# Editing a nanobody against a Chloroflexota phosphatase

The target is a protein-tyrosine-phosphatase from Chloroflexota. Its site combines a helical stretch, bearing both charged and nonpolar side chains, with neighbouring loops.

Target sequence: MAQRPIRVLFVCTGNICRSPMAEAILRHKVAQLGLDGVIEVDSAGTDSWHVGERPHRGTIRELQRRGVPVPDHRARALTADDLRTFDYILTMDLDNLNAVRSLVRRTGANIEPRPILEFLDDPNAPMEVPDPYYERNFDEVYDLLDKAIDGFLETLIRTHRLTPRRS

Starting nanobody (VHH): QVKLQESGGGLVQPGESLTLSCAVSVRLSDFTSLGWYRQAPGKQREMVASIFSGGRAEYLDSVKGRFTVSRDNTKNTVKLQMNSLKPEDTAIYYCNANTLAPGGAVGYWGQGTQVTVSS

Modelled complex:
Amino acid sequence: MAQRPIRVLFVCTGNICRSPMAEAILRHKVAQLGLDGVIEVDSAGTDSWHVGERPHRGTIRELQRRGVPVPDHRARALTADDLRTFDYILTMDLDNLNAVRSLVRRTGANIEPRPILEFLDDPNAPMEVPDPYYERNFDEVYDLLDKAIDGFLETLIRTHRLTPRRS
Amino acid sequence: QVKLQESGGGLVQPGESLTLSCAVSVRLSDFTSLGWYRQAPGKQREMVASIFSGGRAEYLDSVKGRFTVSRDNTKNTVKLQMNSLKPEDTAIYYCNANTLAPGGAVGYWGQGTQVTVSS
């Protein structure tokens, strides 16, 4: 009998740029490894400004350019229920991390959020994913997330003793 | 109850400065972000400046280098220093505070203060 899937949540501020991009990238890699249904992915934001919006046009365009399926996702705010539902909560910058930690403290949840860029195999790597909403650098953000998500996925496979499909 | 009260708006000439102030009825550390939005007649409301709990600030491109957002945690105030004002800065300016509550994100808004830069 199949066990409960491993649930991963990416968190940024508005849930229209960085976290939907990260969601799409991981979901795509999971499918390529035959781990869909084993690993489930979602994203959320720490702010309400964009709630109900589709991913930013720049995020959509960059995913399409890379051949990564665009998620059927609308921006939503992180809730206390997410802290009980997800096994991994991955943040984009320090402000996201601090916001989630504050919610953890107020609710007494038993989960620790982690910066996604901790999973880069590069001691000189940046600690924060830049916000392309203001800087328009969606290609740079994609490359950074793609590398970090490879490291995260490798960690999931090892930690949970997963068996990726070989093609 | 969270209350936000703006002050400091007014009529100025191009190139002049104004300081907007926002009095917040609770501790600023209760919020994930604090900042200023503006809305000109017939336009969508837009973020002008935000300051996050860690001290990082973000700015609308057109005001970067001219406006500075700051906070005073002791006095529970958020300020927007607006230098080199231009006619296109004319708008109602709103103080905004956001928190991530158990049910989701919650935003609080002031009543707005008018800033008019003569053309």

Residues are numbered sequentially along each chain, not by an antibody scheme. Every structure here, and every gain, loss or tie in binding, is computed rather than measured.

At the start, the binder's CDR2 lies by target D93 and D95, while CDR3 reaches from target T46 to L103 and R106. The framework touches target W49 and Y134.

## The CDRs along the target's helix and loops

Would passing over G54→T in CDR2 mean missing a better binder? Yes, it is predicted to bind better than the start. Glycine only grazes target D95, whereas threonine rests against target L94 and D95 and hydrogen-bonds to D95. Its methyl and hydroxyl groups plausibly suit this pairing of a greasy and an acidic residue. The edit is carried forward.

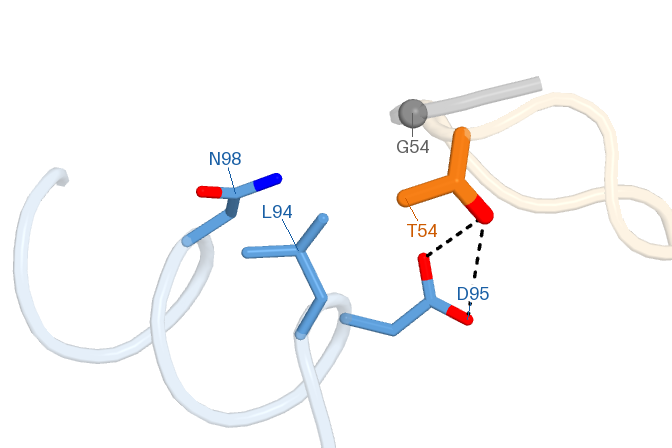
G54→T beside target L94, D95 and N98, with the old residue gray, the new one orange and the target's residues blue. Each close-up shows one of several predicted models, with close polar atoms joined by dashes; only those that persist from model to model count as bonds in the text.

Do S33→H in CDR1 and L100→I and A105→V in CDR3 make binding tighter or looser than in the best design so far? Looser, by prediction. Histidine adds a hydrogen bond to target D47, and valine extends its reach to target T46 and A77. However, isoleucine loses leucine's contact with target L78, and binder P102 comes off target L103. The β-branched side chains may fit CDR3 less well, but no single edit can be blamed, and none is kept.

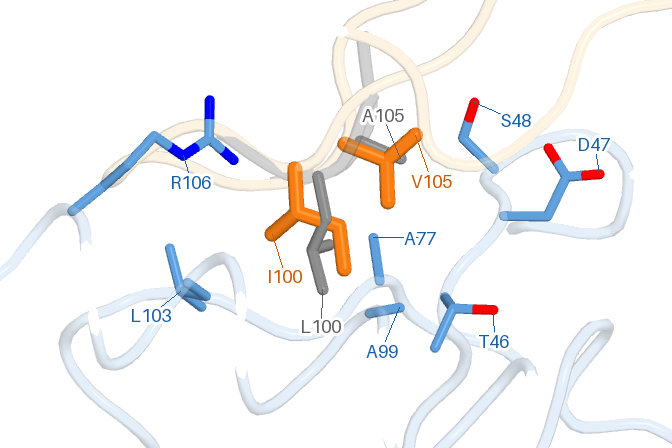
L100→I and A105→V among target T46, D47, S48, A77, A99, L103 and R106.

What is the verdict on T32→S in CDR1, F52→K in CDR2 and T99→R in CDR3: tighter, looser or the same? The prediction is tighter, and all three are kept. Serine withdraws a little from target A99, and lysine lies against target D95 as phenylalanine did. Arginine packs against target R106, which threonine hardly reached, despite their shared positive charge.

Elsewhere, binder S53 gains hydrogen bonds to target D95 and N98, and binder E58 is no longer near the like charge of target D131. Binder M47 and P102 lose their packing with target Y134 and L103, respectively. This design alone cannot divide the credit.

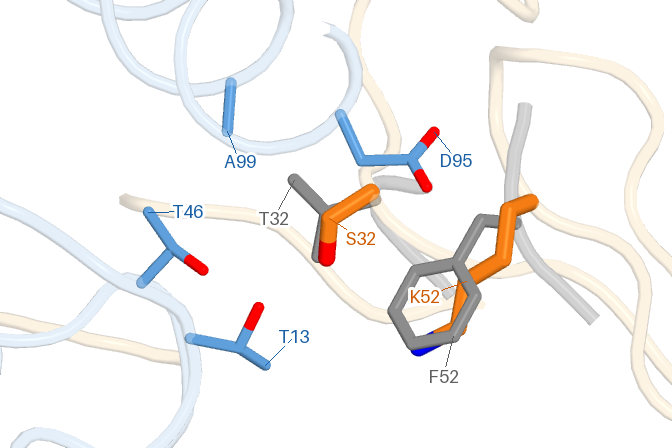
F52→K and T32→S with target T13, T46, D95 and A99.

Would a design with A101→E in CDR3 be preferred over the best design so far? Yes, it is expected to bind better. Alanine only brushes target L78, L103 and R106, while glutamate has the length and charge to form a salt bridge with R106. It may also offset the repulsion between that residue and binder R99. The edit is carried forward.

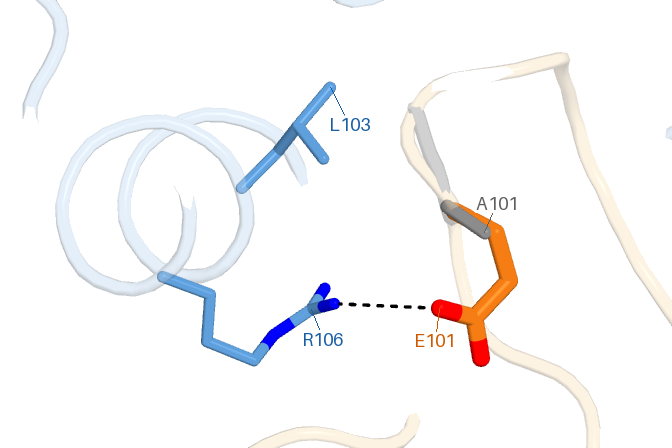
A101→E near target L103 and R106.

Could S53→R in CDR2, with L100→K and G104→H in CDR3, boost affinity? No, predicted binding falls sharply, and the edits are discarded. No reliable pose emerges, so only the old contacts offer clues. Binder S53 hydrogen-bonds to target D95 and N98, L100 nestles against target T46, A99 and L103, and G104 skims target A77, L78 and T79. A charge in that largely nonpolar patch, or bulk at either small position, could be costly.

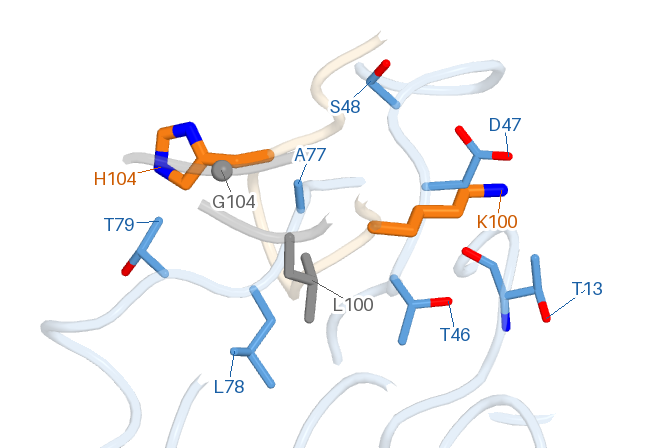
G104→H and L100→K, laid onto the earlier design's pose, near target T46, D47, S48, A77, L78 and T79.

Does R99→G in CDR3 make a better or a worse binder? A far worse one, as modelled, so the arginine stays. Glycine gives up the packing against target R106 and holds no steady contact. Arginines can stack their flat guanidinium groups despite like charges, and such packing may outweigh the repulsion here.

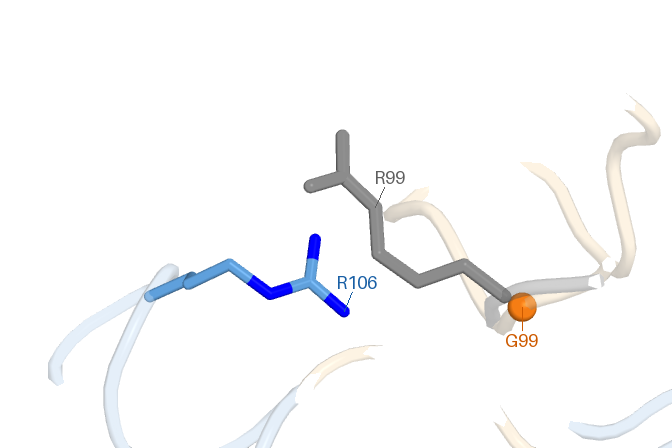
R99→G beside target R106.

## CDR2 beside target Y134 and D95

Would leaving out E58→Q in CDR2 mean missing a better binder? No, predicted binding is about the same. Glutamate scarcely meets target Y134, while glutamine packs against it and forms a hydrogen bond. The new bond may merely replace one with water. E58 stays.

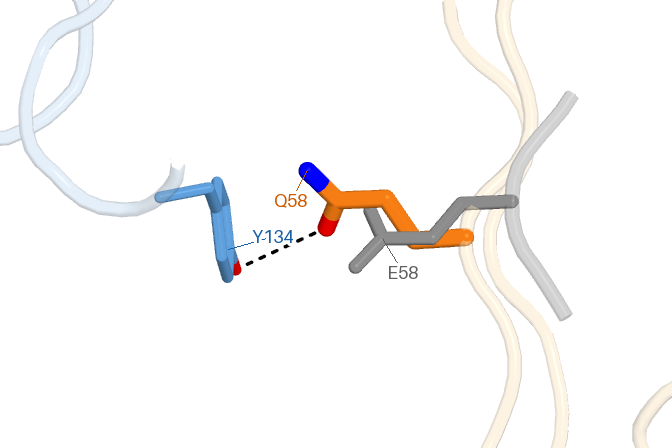
E58→Q beside target Y134.

Does the K52→M design bind more tightly or more loosely than the best design so far? Neither, by prediction, and K52 remains. Both side chains lie against target D95. With methionine, binder S53 adds a backbone hydrogen bond to D95 and binder E58 settles against target Y134, without evident benefit. A positive charge at this CDR2 position therefore seems dispensable, even next to an aspartate.

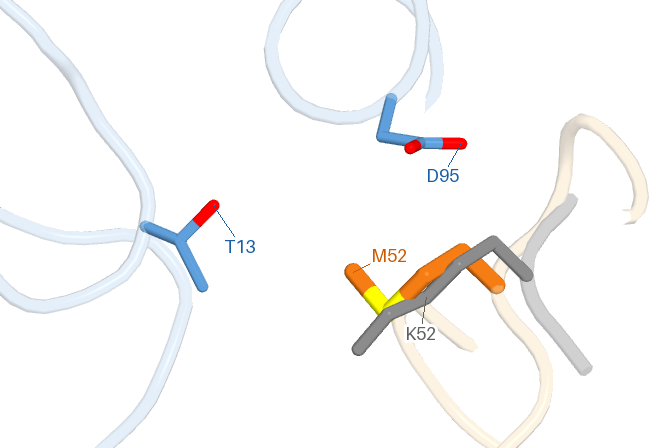
K52→M with target T13 and D95.

## CDR3 and CDR1 around target R105, R106 and A99

Is binding with R99→Q in CDR3 tighter, looser or the same? It is computed to be far looser, and the edit is dropped. Glutamine is long and polar, yet makes only glancing contact with target R106. In CDR1, binder D30 loses its hydrogen bond to target S102 and its salt bridge with target R105. New packing against target W49 and Y134 apparently does not compensate.

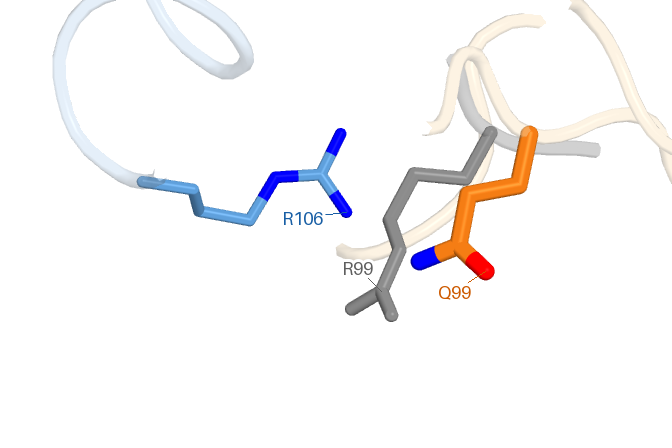
R99→Q beside target R106.

Would E101→F in CDR3 be preferred for engaging the target? No, the best design so far is predicted to bind far better. Phenylalanine cannot form the salt bridge and only grazes target L78, L103 and R106. The pose shifts, bringing binder Y37 and R45 onto target W49 and letting binder S32 hydrogen-bond to the backbone of target T46. Meanwhile, binder D30 loses its hold on target S102 and R105.

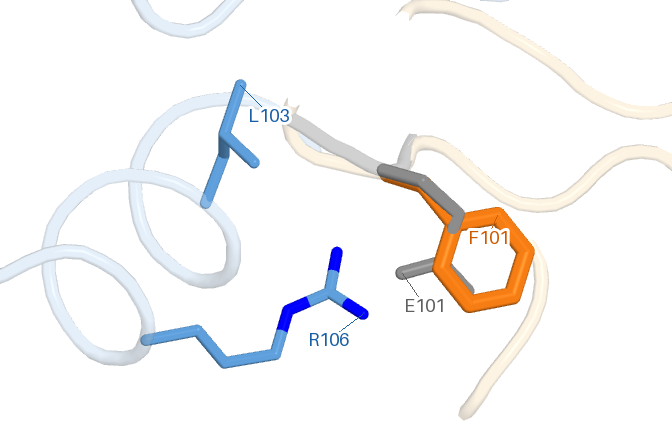
E101→F near target L103 and R106.

Could E101→L strengthen binding? No, it is expected to weaken it greatly, so E101 stays. Leucine does pack against target R106, but the salt bridge is gone, as are the bonds from binder D30. Both hydrophobic replacements suggest that this position needs charge pairing more than simple contact.

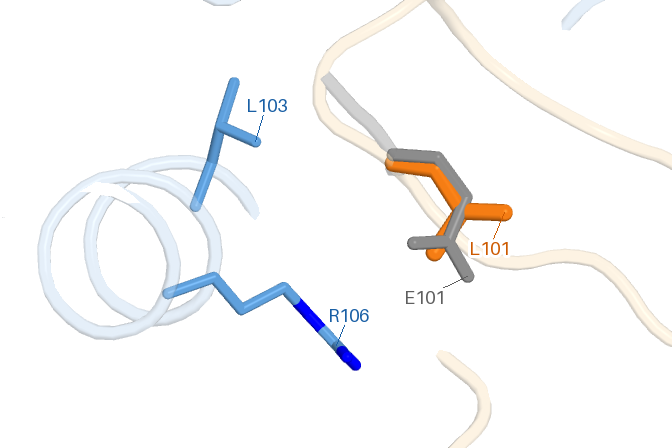
E101→L near target L103 and R106.

Does R27→M in CDR1 turn this into a better or a worse binder? Neither; modelled binding stays comparable, and R27 is retained. Arginine sits near the like charge of target R105, and methionine finds no lasting contact. That repulsion probably costs little, perhaps because water screens it.

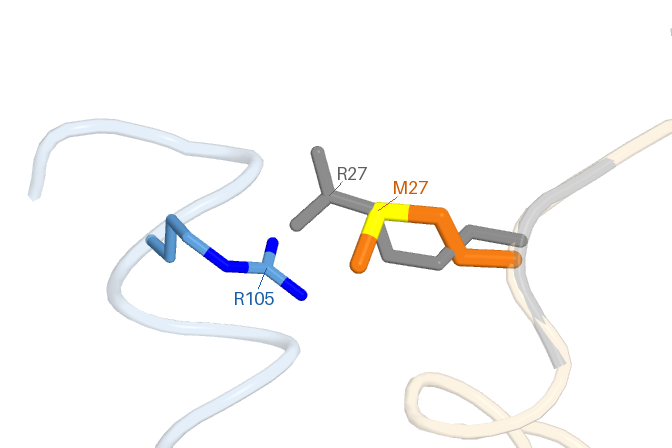
R27→M near target R105.

Would skipping R99→T, a return to the starting CDR3 residue, mean missing a better binder? No, predicted binding declines steeply, and R99 stays. Threonine hardly reaches target R106. Binder D30 loses its bonds to target S102 and R105, and binder S53 its bond to target N98. This reversal isolates one of three edits that arrived together and indicates that the arginine matters greatly, at least with binder E101 present.

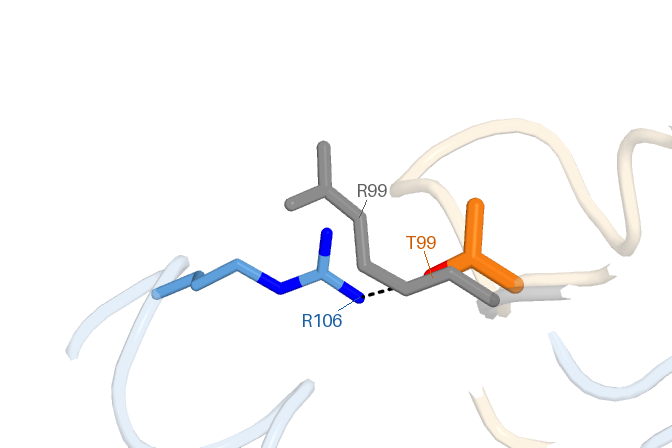
R99→T beside target R106.

With R27→E in CDR1 and R99→E and P102→I in CDR3, does the binder hold more tightly or more loosely? Far more loosely, by prediction, so none is kept. Isoleucine preserves the backbone-to-backbone hydrogen bond with target A80 and adds packing there. Yet neither new glutamate pairs with a target arginine: E27 has no stable contact, and E99 only skims R106. Binder E101 also loses its salt bridge, and binder S53 its hydrogen bonds. Losing R99 is a likely cause, given the single edits there, though the other edits may contribute.

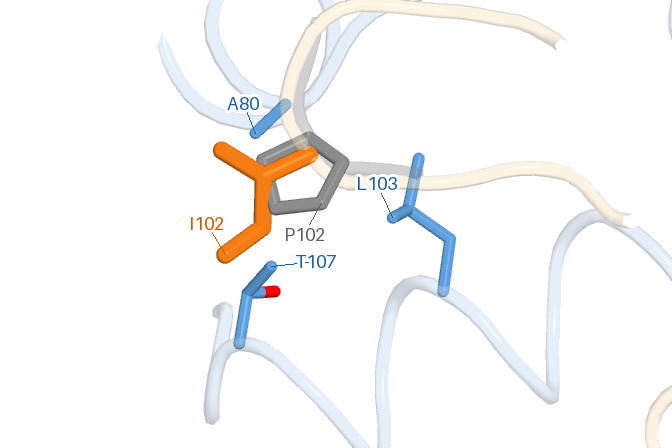
P102→I with target A80, L103 and T107.

What is the verdict on S32→T in CDR1: tighter, looser or the same? About the same, as computed, so S32 remains. The restored methyl group brings back packing against target A99, and binder E58 gains contact with target Y134. The earlier T32→S therefore probably contributed little.

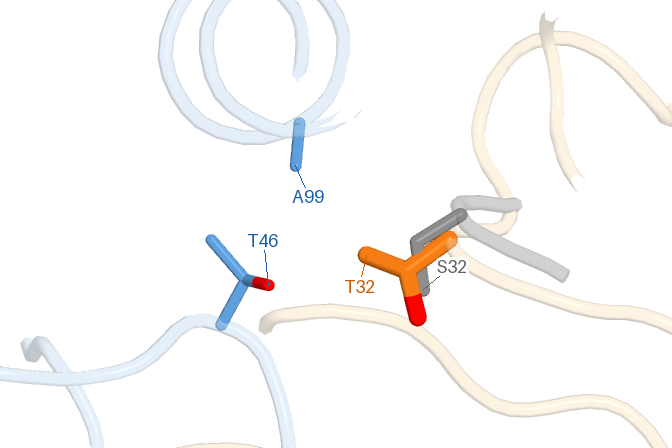
S32→T with target T46 and A99.

## The whole interface

The best design overall carries T32→S, F52→K, G54→T, T99→R and A101→E. It is predicted to bind far better than the start, with a confidently modelled interface.

Final sequence: QVKLQESGGGLVQPGESLTLSCAVSVRLSDFSSLGWYRQAPGKQREMVASIKSTGRAEYLDSVKGRFTVSRDNTKNTVKLQMNSLKPEDTAIYYCNANRLEPGGAVGYWGQGTQVTVSS

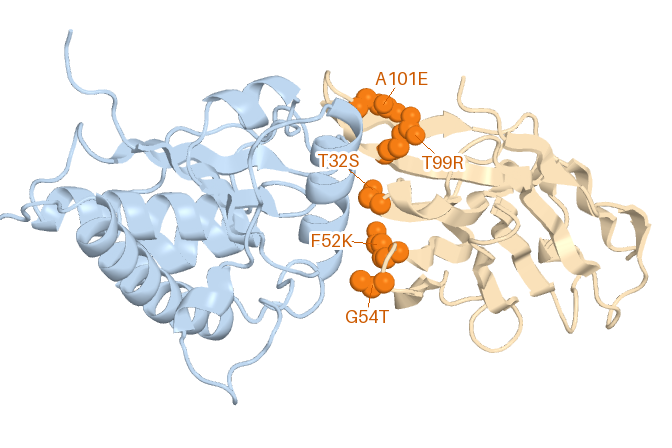
The final complex, with the target pale blue, the binder pale orange and the side chains that differ from the start as orange spheres.

The predictions favor a CDR3 that engages target R106 in several ways: arginine at binder position 99 packs against it, glutamate at 101 forms a salt bridge, and L100 makes a backbone hydrogen bond. That leucine also covers target T46, A99 and L103. In CDR2, they favor threonine at 54 against target L94 and D95.

Binder S53 adds hydrogen bonds to target D95 and N98, binder R56 pairs with target D95 and E128, and binder D30 holds target S102 and R105. These three, like L100, look worth preserving, although none is edited alone. Binder positions 27, 32, 52 and 58 tolerate the single edits tried.

The predictions argue against replacing binder R99 merely to relieve like charges, against hydrophobic residues at 101 and, less certainly, against bulk or charge at 53, 100 and 104. Extra contact with target W49 or Y134 brings no evident gain and does not appear to replace the network around target R105 and R106.